# Side-chain replacements in a minibinder against a WbqC-like protein

The binder covers a surface of a bacterial WbqC-like family protein made of loops, strands and short stretches of helix, where aromatic side chains lie among charged and polar ones. It is an 88-residue minibinder that meets this surface with its fourth and fifth helices and several loops.

Target sequence: MKNRIVILQPSYLPWLGYFDQIAKTDIFVFYDDVLYTKNDWRNRNRIKSPQGAIWLTIPVSLPGRIRNQTLINQAVISDLSILKRHLKAIELNYKKALYFSDVYDLLSKIMMKKYLCLADLTIDLTMEISNYLQIKHVTFMRSSSLNIHDSYPTGRLIKLCKYFDADNYLTGASAKNYLDENSFGKSGIILNYQDYKHPIYHQLWGDFIPYLSVVDLLFNHGRNSLEILINE

Starting binder: MKFKNPSKLTPEMLADEEFLKKFLENGVEQLEKKGMSKEEARKKVEEFIRLVKEGKTTLDDVIDKDPNSPLVDIVWDFFMKYGLFNPV

Predicted structure:
């Protein structure tokens, strides 16, 4: 019963709402062959420290392409030692969390691997976290593995929906600002916009900070995280 | 449609009166939570808005200098709160 799709760019250790979309769909397509956006969610996210939120940023290079025309799947990790530094920062800030060992082992398993392409790392992490959350009925796919093209952005999304025989497209609220809703309607595809209500949950280090990486939830709540993450 | 690159803060966004009002209110609130007086917070956010609208700075410039700047968090939290994060 595969009738709902999400098409979303791969991102580094995404926020709770990203996994809410994964949990609510039958097909999740990593949109890895669209333009790379500098200083965005692709290569960085936030964790919590005693001094507030801090950024973990993967340095990337955009080889062989003019800077403004590089696709997400073409971004290369320019300093692999950064992943050990991110693991160290994670350890320092989350070692007192109830589920530290479980989640640290989960992340280490992936982040200690030798990656060339940023998207390969971020997709592996997202899929492993989804598995840890026990999200089991989702089929993952990369748009780059499909021979589906359209110079009109909404047109391509519709073609991807049709390729998977999906009649329900779930997307973030910001898509209202640029999607051609009429074209989706004419194609028989129902648009659903996520209206994610960020939960309040136990965190280390003082007052609650929303919109952090999902790892903040995982370290503090472990396998109970999906329950908290899913917006009722 | 309205915002060509919604994950960035652009002069076009800040020219929209509704966006500008919400962005300023949210930014002042966030800086107050970090211990800044309301008057100082407003001045700081208004200065940032002015510099972006004049083309004298960008969010990328701020992030490149200091990714942990409170201005980065203001923009990030605002985009998340009002659903301006572009998933595609």
């Amino acid at each position: 019963m595969k009738n709902r799709i999400v098409i979303l760019q791969p991102s580094y250790l995404p926020w709770l709402g990203y996994f809410d979309q994964i949990a609510k769909t039958d097909i999740f397509v990593f949109y890895d062959d669209v333009l790379y956006t500098k200083n965005d969610w692709r290569n960085r996210n936030r964790i919590k420290s005693p001094q507030g939120a801090i950024w973990l940023t993967i340095p990337v290079s955009l080889p062989g392409r003019i800077r403004n025309q590089t696709l997400i799947n073409q971004a290369v990790i320019s300093d692999l030692s950064i992943l050990k530094r991110h693991l160290k920062a994670i350890e320092l800030n989350y070692k007192k969390a109830l589920y530290f060992s479980d989640v640290y082992d989960l992340l280490s398993k992936i982040m200690m691997k030798k990656y060339l392409c940023l998207a390969d790392l971020t997709i592996d992490l997202t899929m492993e976290i989804s598995n840890y959350l026990q999200i089991k009925h989702v089929t993952f796919m990369r748009s780059s593995s499909l021979n589906i093209h359209d110079s009109y952005p909404t047109g391509r999304l519709i073609k991807l929906c049709k390729y998977f025989d999906a009649d329900n497209y779930l997307t973030g609220a910001s898509a209202k600002n640029y999607l051609d809703e009429n074209s989706f309607g004419k194609s028989g595809i129902i648009l659903n916009y996520q209206d994610y209500k960020h939960p309040i949950y136990h965190q280390l280090w003082g007052d609650f900070i929303p919109y952090l990486s999902v790892v903040d939830l995982l370290f503090n709540h472990g396998r109970n995280s999906l329950e908290i993450l899913i917006n009722e | 449609m309205k915002f060509k690159n919604p994950s960035k803060l652009t002069p076009e966004m800040l020219a929209d009166e509704e966006f500008l009002k919400k962005f300023l209110e949210n930014g002042v609130e966030q800086l107050e939570k970090k211990g800044m007086s309301k008057e100082e917070a407003r001045k700081k956010v208004e200065e940032f808005i002015r510099l972006v609208k004049e083309g004298k700075t960008t969010l990328d410039d701020v992030i490149d200098k200091d990714p942990n700047s409170p201005l980065v968090d203001i923009v990030w939290d605002f985009f998340m709160k009002y659903g301006l994060f572009n998933p595609v």

All structures and binding effects described here are computed, not measured. Each candidate is built from the template, the best design so far, and compared with it. Residues belong to the binder unless labelled as the target's.

## S7E, F79L and N86Q

In silico, affinity declines with S7E, F79L and N86Q. In the template, loop residue S7 hydrogen-bonds to target D40, F79 in helix 5 grazes target W41, and the backbone of loop residue N86 bonds to target S174. Glutamate beside D40 could be repelled, but the candidate cannot be placed reliably, so the cause is unresolved.

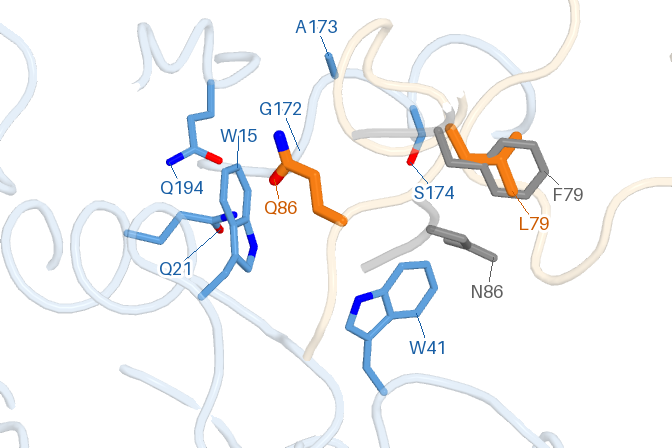
N86Q and F79L, overlaid on the earlier pose near target W41 and S174, with old side chains gray, new ones orange and target residues blue. The close-ups each come from a single predicted structure, whose polar contacts are dashed; the text goes by what most predictions agree on, which may be fewer bonds.

## D64N, N68I and N86P

Modelled with the target, the D64N, N68I, N86P candidate appears a far weaker binder. Its placement is uncertain, but each replacement removes useful chemistry. D64 in helix 4 loses the charge that pairs with target K38, isoleucine cannot reproduce the hydrogen bond from loop residue N68 to the target W55 backbone, and proline at 86 lacks a backbone NH.

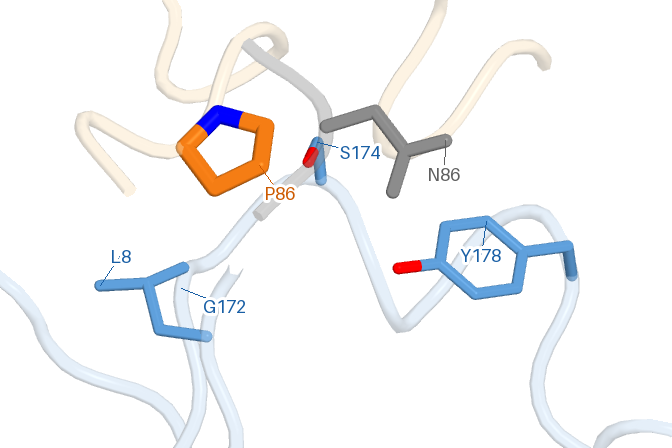
N86P, overlaid on the earlier pose near target G172, S174 and Y178.

## G83T

For G83T, the prediction is about the same binding. This loop position trades its backbone hydrogen bond to target S174 for light contact with target A173 and S174. Possibly in compensation, W76 bonds to the target Y211 backbone and L84 settles against target A173.

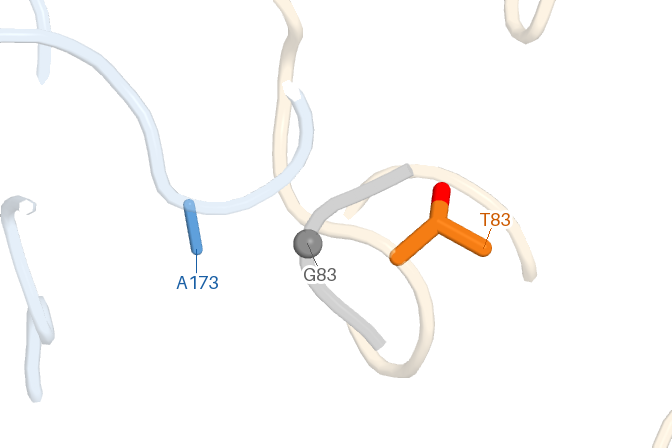
G83T beside target A173.

## S7Y

The S7Y candidate is expected to bind about as well as the template. Tyrosine gives up the hydrogen bond to target D40 and finds no lasting partner, which suggests that this bond contributes little.

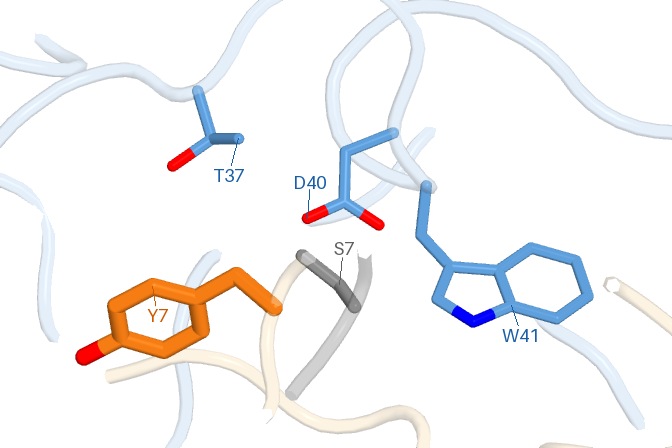
S7Y with target T37, D40 and W41.

## M80F

Computed affinity with M80F is on par with the template. Both side chains rest against target W15 and Y211, so this helix 5 site seems to accept either hydrophobic shape. A new bond from the P87 backbone to target Q9 brings no evident benefit.

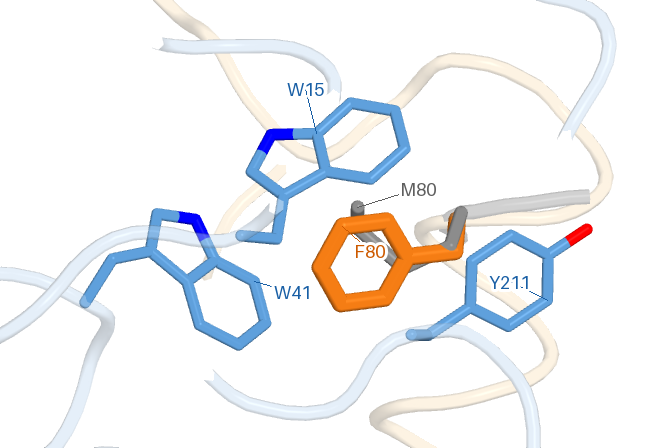
M80F among target W15, W41 and Y211.

## P87D

In the modelled complex, P87D gives a seemingly far stronger binder. Proline in the C-terminal loop only brushes the target, whereas aspartate lies against target Q9, hydrogen-bonds to it and reaches target R42 through its backbone. N86 also gains a bond to target S174. Releasing the proline constraint may let the tail seat better. This candidate becomes the template.

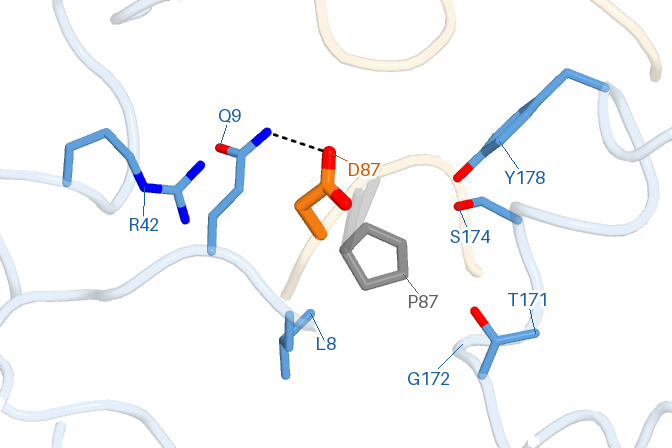
P87D with target Q9, R42 and their neighbours.

## D73E

With D73E, the prediction is weaker binding. Glutamate keeps this helix 5 position's salt bridge to target R46 but loses its hydrogen bond to target W55, and the bond from N86 to target S174 also disappears. The longer side chain probably fits less well between R46 and W55.

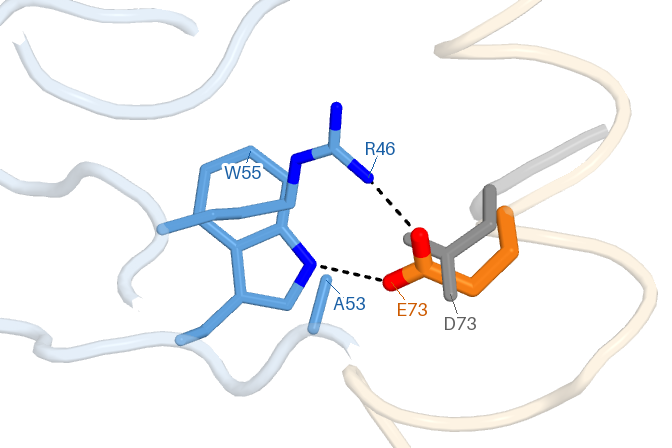
D73E near target R46, A53 and W55.

## N68Q and W76F

The N68Q, W76F candidate is expected to bind better. Glutamine retains the bond to the target W55 backbone and adds close contact with that residue. In helix 5, phenylalanine meets target D40, W41 and W55 just as tryptophan does, with a smaller ring. Either replacement could be responsible, and both enter the template.

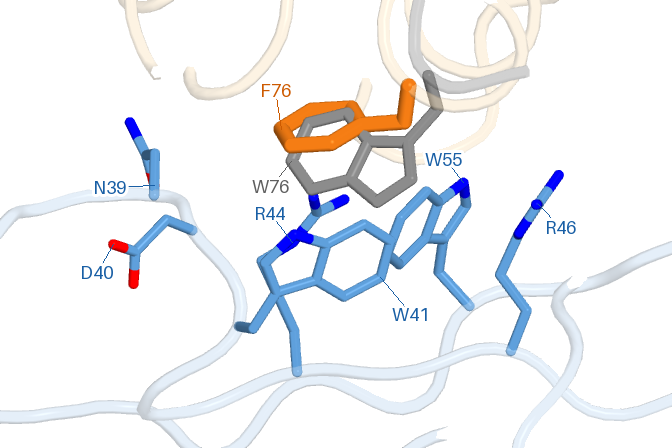
W76F with target D40, W41, R46 and W55.

## D73S, F85Y and D87A

In silico, D73S, F85Y and D87A together improve affinity. Serine replaces the salt bridge to target R46 with a hydrogen bond and keeps the bond to target W55. In the loop, the ring at 85 shifts from target W41 to target W15, and tyrosine adds a bond to target Q194, plausibly through its hydroxyl.

D87 lies against only target L8 in the current template, while alanine fits against target G172 and A175 and bonds through its backbone to target T171. N86 exchanges contact with target Y178 for a bond to target R42. The contributions cannot be separated, and all three replacements are carried forward.

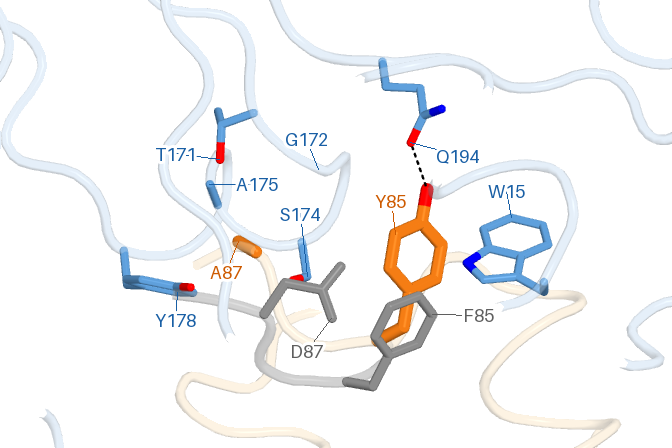
D87A and F85Y with target W15, T171, G172, A175 and Q194.

## K4F, F76Y and D77F

Modelled in complex, the K4F, F76Y, D77F candidate appears a weaker binder. F4, in the N-terminal loop, makes firmer contact with target Y178, while Y76 loses contact with target D40. F77 in helix 5 abandons the salt bridge to target R46 to lie against target P210 and Y211, and S73 loses its hydrogen bonds. The added hydrophobic contact apparently does not repay these losses.

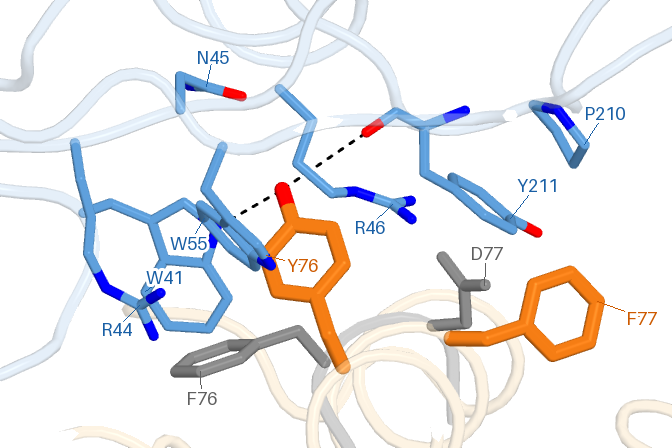
F76Y and D77F with target W41, R46, W55, P210 and Y211.

## F76W and A87H

For F76W with A87H, the prediction is poorer binding. Tryptophan trades target D40 for target R46. Histidine loses alanine's contacts with target T171, G172 and A175, and N86 loses its bond to target R42. The ring at 87 may be too bulky for the alanine site, although W76 could share the cost.

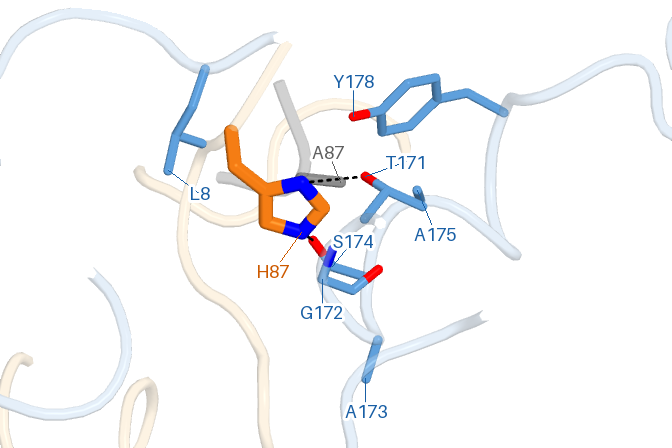
A87H near target T171, G172, A175 and Y178.

## M80K and A87D

The M80K, A87D candidate is expected to bind far less well. Lysine keeps methionine's neighbours, target W15, W41 and Y211, but puts a charge among their rings. Aspartate again lies against only target L8, and the bonds from Y85 to target Q194 and from N86 to target R42 vanish. Its earlier advantage over proline need not extend to alanine, though neither replacement is isolated here.

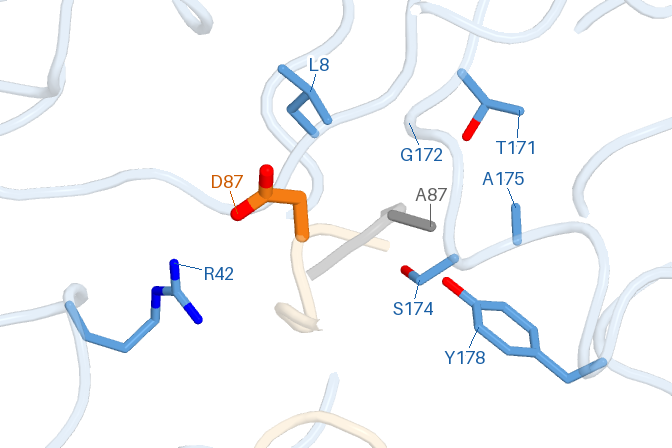
A87D with target L8, R42, T171, G172 and A175.

## S73W and N86F

Computed affinity falls sharply with S73W and N86F. Tryptophan leans on target A53 instead of bonding to target R46 and W55, and phenylalanine cannot make asparagine's bond to target R42. The D77 salt bridge and the bonds from G83 to target S174 and Y85 to target Q194 also go, suggesting that large rings disturb these polar networks.

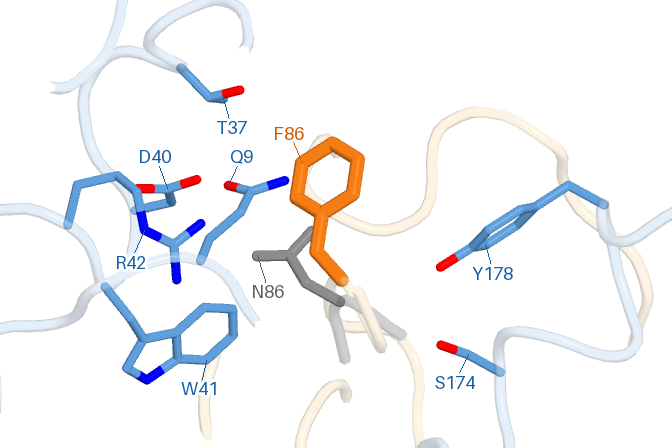
N86F near target Q9, D40, R42 and S174.

## F76W, Y85F and A87P

In the model, F76W, Y85F and A87P give a seemingly far weaker binder. All three restore starting residues, enlarging the ring at 76, removing the hydroxyl at 85 and constraining the backbone at 87. No dependable placement emerges, so the contacts cannot explain the decline.

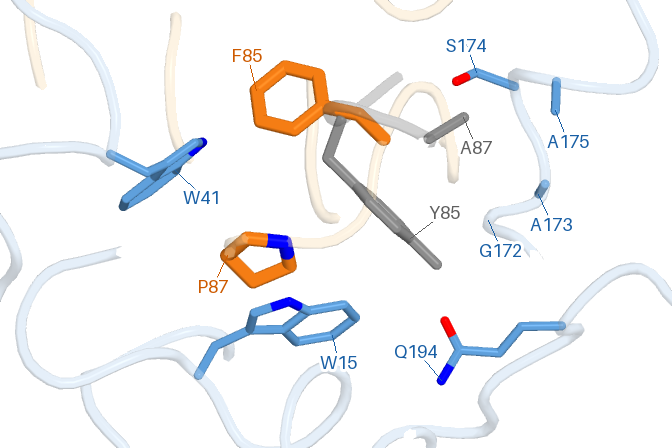
A87P and Y85F, overlaid on the earlier pose near target W15, G172, A175 and Q194.

## M1E, K4R and K8E

With M1E, K4R and K8E, the prediction is weaker binding. In the N-terminal loop, E1 loses methionine's faint contact with target N177, while R4 sits closer against target Y178. K8 bonds to the target K38 backbone, but glutamate has no steady partner. That charge reversal is a plausible, unisolated cause.

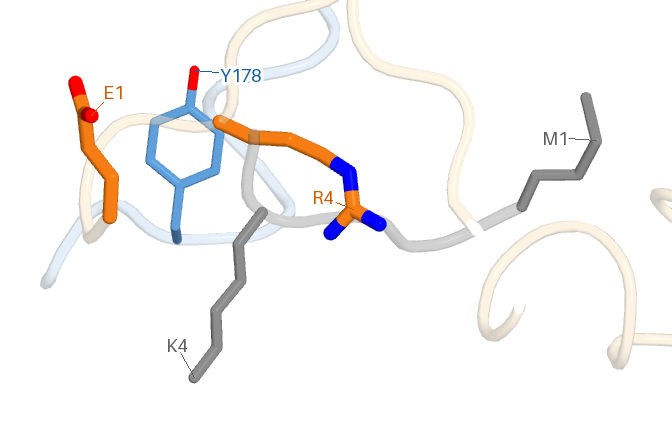
M1E and K4R near target Y178, with the old binder overlaid on the new pose.

## F76Q

The F76Q candidate is expected to bind less well. Glutamine still meets target W41 and W55 but loses target D40, and N86 loses its bond to target R42. This single replacement suggests that a flexible amide suits the space between the tryptophans less well than a phenyl ring.

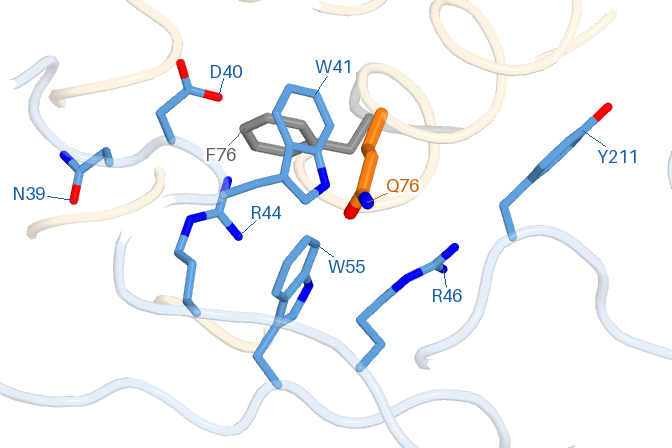
F76Q with target D40, W41 and W55.

## I63L

In silico, I63L lowers affinity. Leucine in helix 4 keeps isoleucine's contact with target N39 and adds target R44. The contacts do not explain the decline, although the different branching may matter.

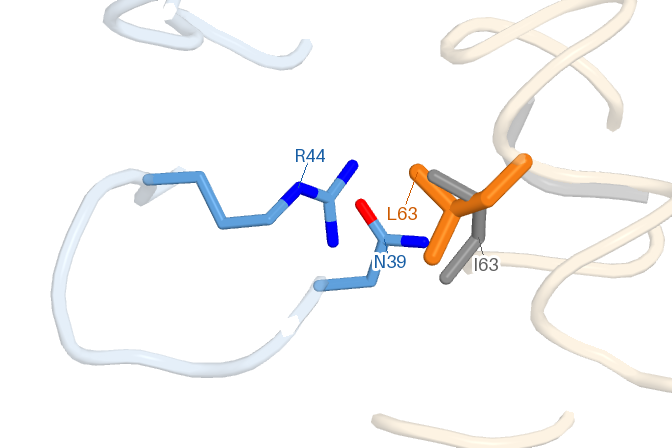
I63L beside target N39 and R44.

## D60Y

Modelled with the target, D60Y appears a far weaker binder. This helix 4 position exchanges its hydrogen bond to target N39 for ring contact with target K38 and N39. The K8 bond and the D64 salt bridge to target K38 both disappear, so the bulky ring probably disrupts the surrounding polar contacts.

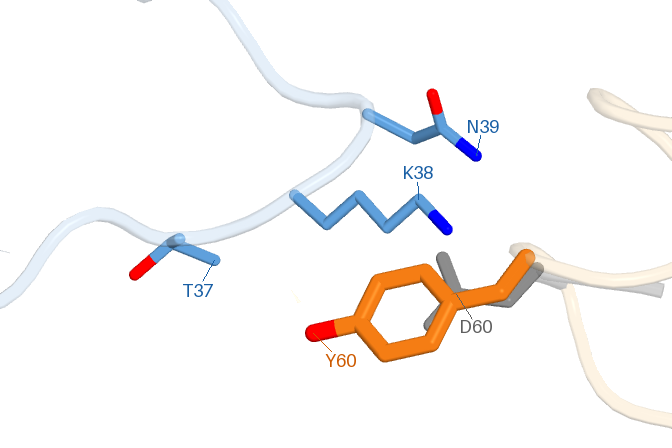
D60Y with target T37, K38 and N39.

## The final design and the target's preferences

The best design is the D73S, F85Y, D87A candidate, which differs from the start by N68Q, D73S, W76F, F85Y and P87A. It is predicted to bind far better than the start, with a confidently modelled interface.

Final binder: MKFKNPSKLTPEMLADEEFLKKFLENGVEQLEKKGMSKEEARKKVEEFIRLVKEGKTTLDDVIDKDPQSPLVSIVFDFFMKYGLYNAV

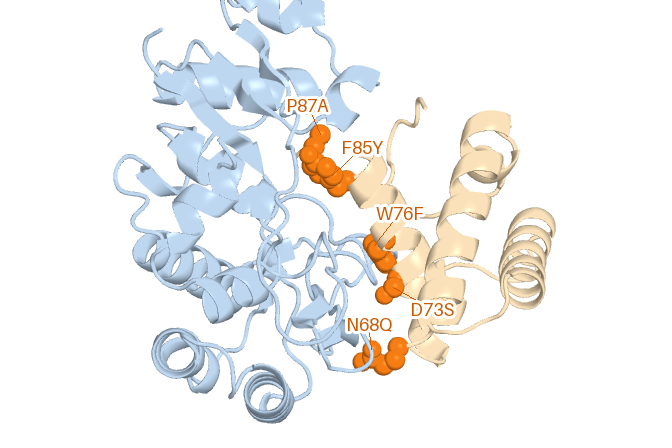
The whole final complex, with the target pale blue, the binder pale orange and side chains that differ from the start as orange spheres.

The predictions favor a hydrophobic core on helix 5, with V72 against target W55, phenylalanine at 76 between target W41 and W55, and methionine or, as tried on the starting design, phenylalanine at 80 near target W15 and Y211. Around it they favor Q68 along target W55, a short hydrogen-bonding residue at 73, and D77 paired with target R46. At target K38 and N39, they favor keeping K8, D60, I63 and D64.

In the tail, the favored arrangement has Y85 reaching target Q194, N86 bonding to target R42, and a small residue at 87 against target G172 and A175. Backbone bonds to target Q9, T171 and S174 complete it, with V88 against target Y31.

The clearest replacements to avoid, each tested alone, are tyrosine at 60, leucine at 63, glutamate at 73 and glutamine at 76, along with a return to proline at 87. Combined replacements also caution against charge at 80, acid at 8, and large rings at 73, 77, 86 or 87. On this surface, the predictions generally favor preserving the polar networks over adding bulk.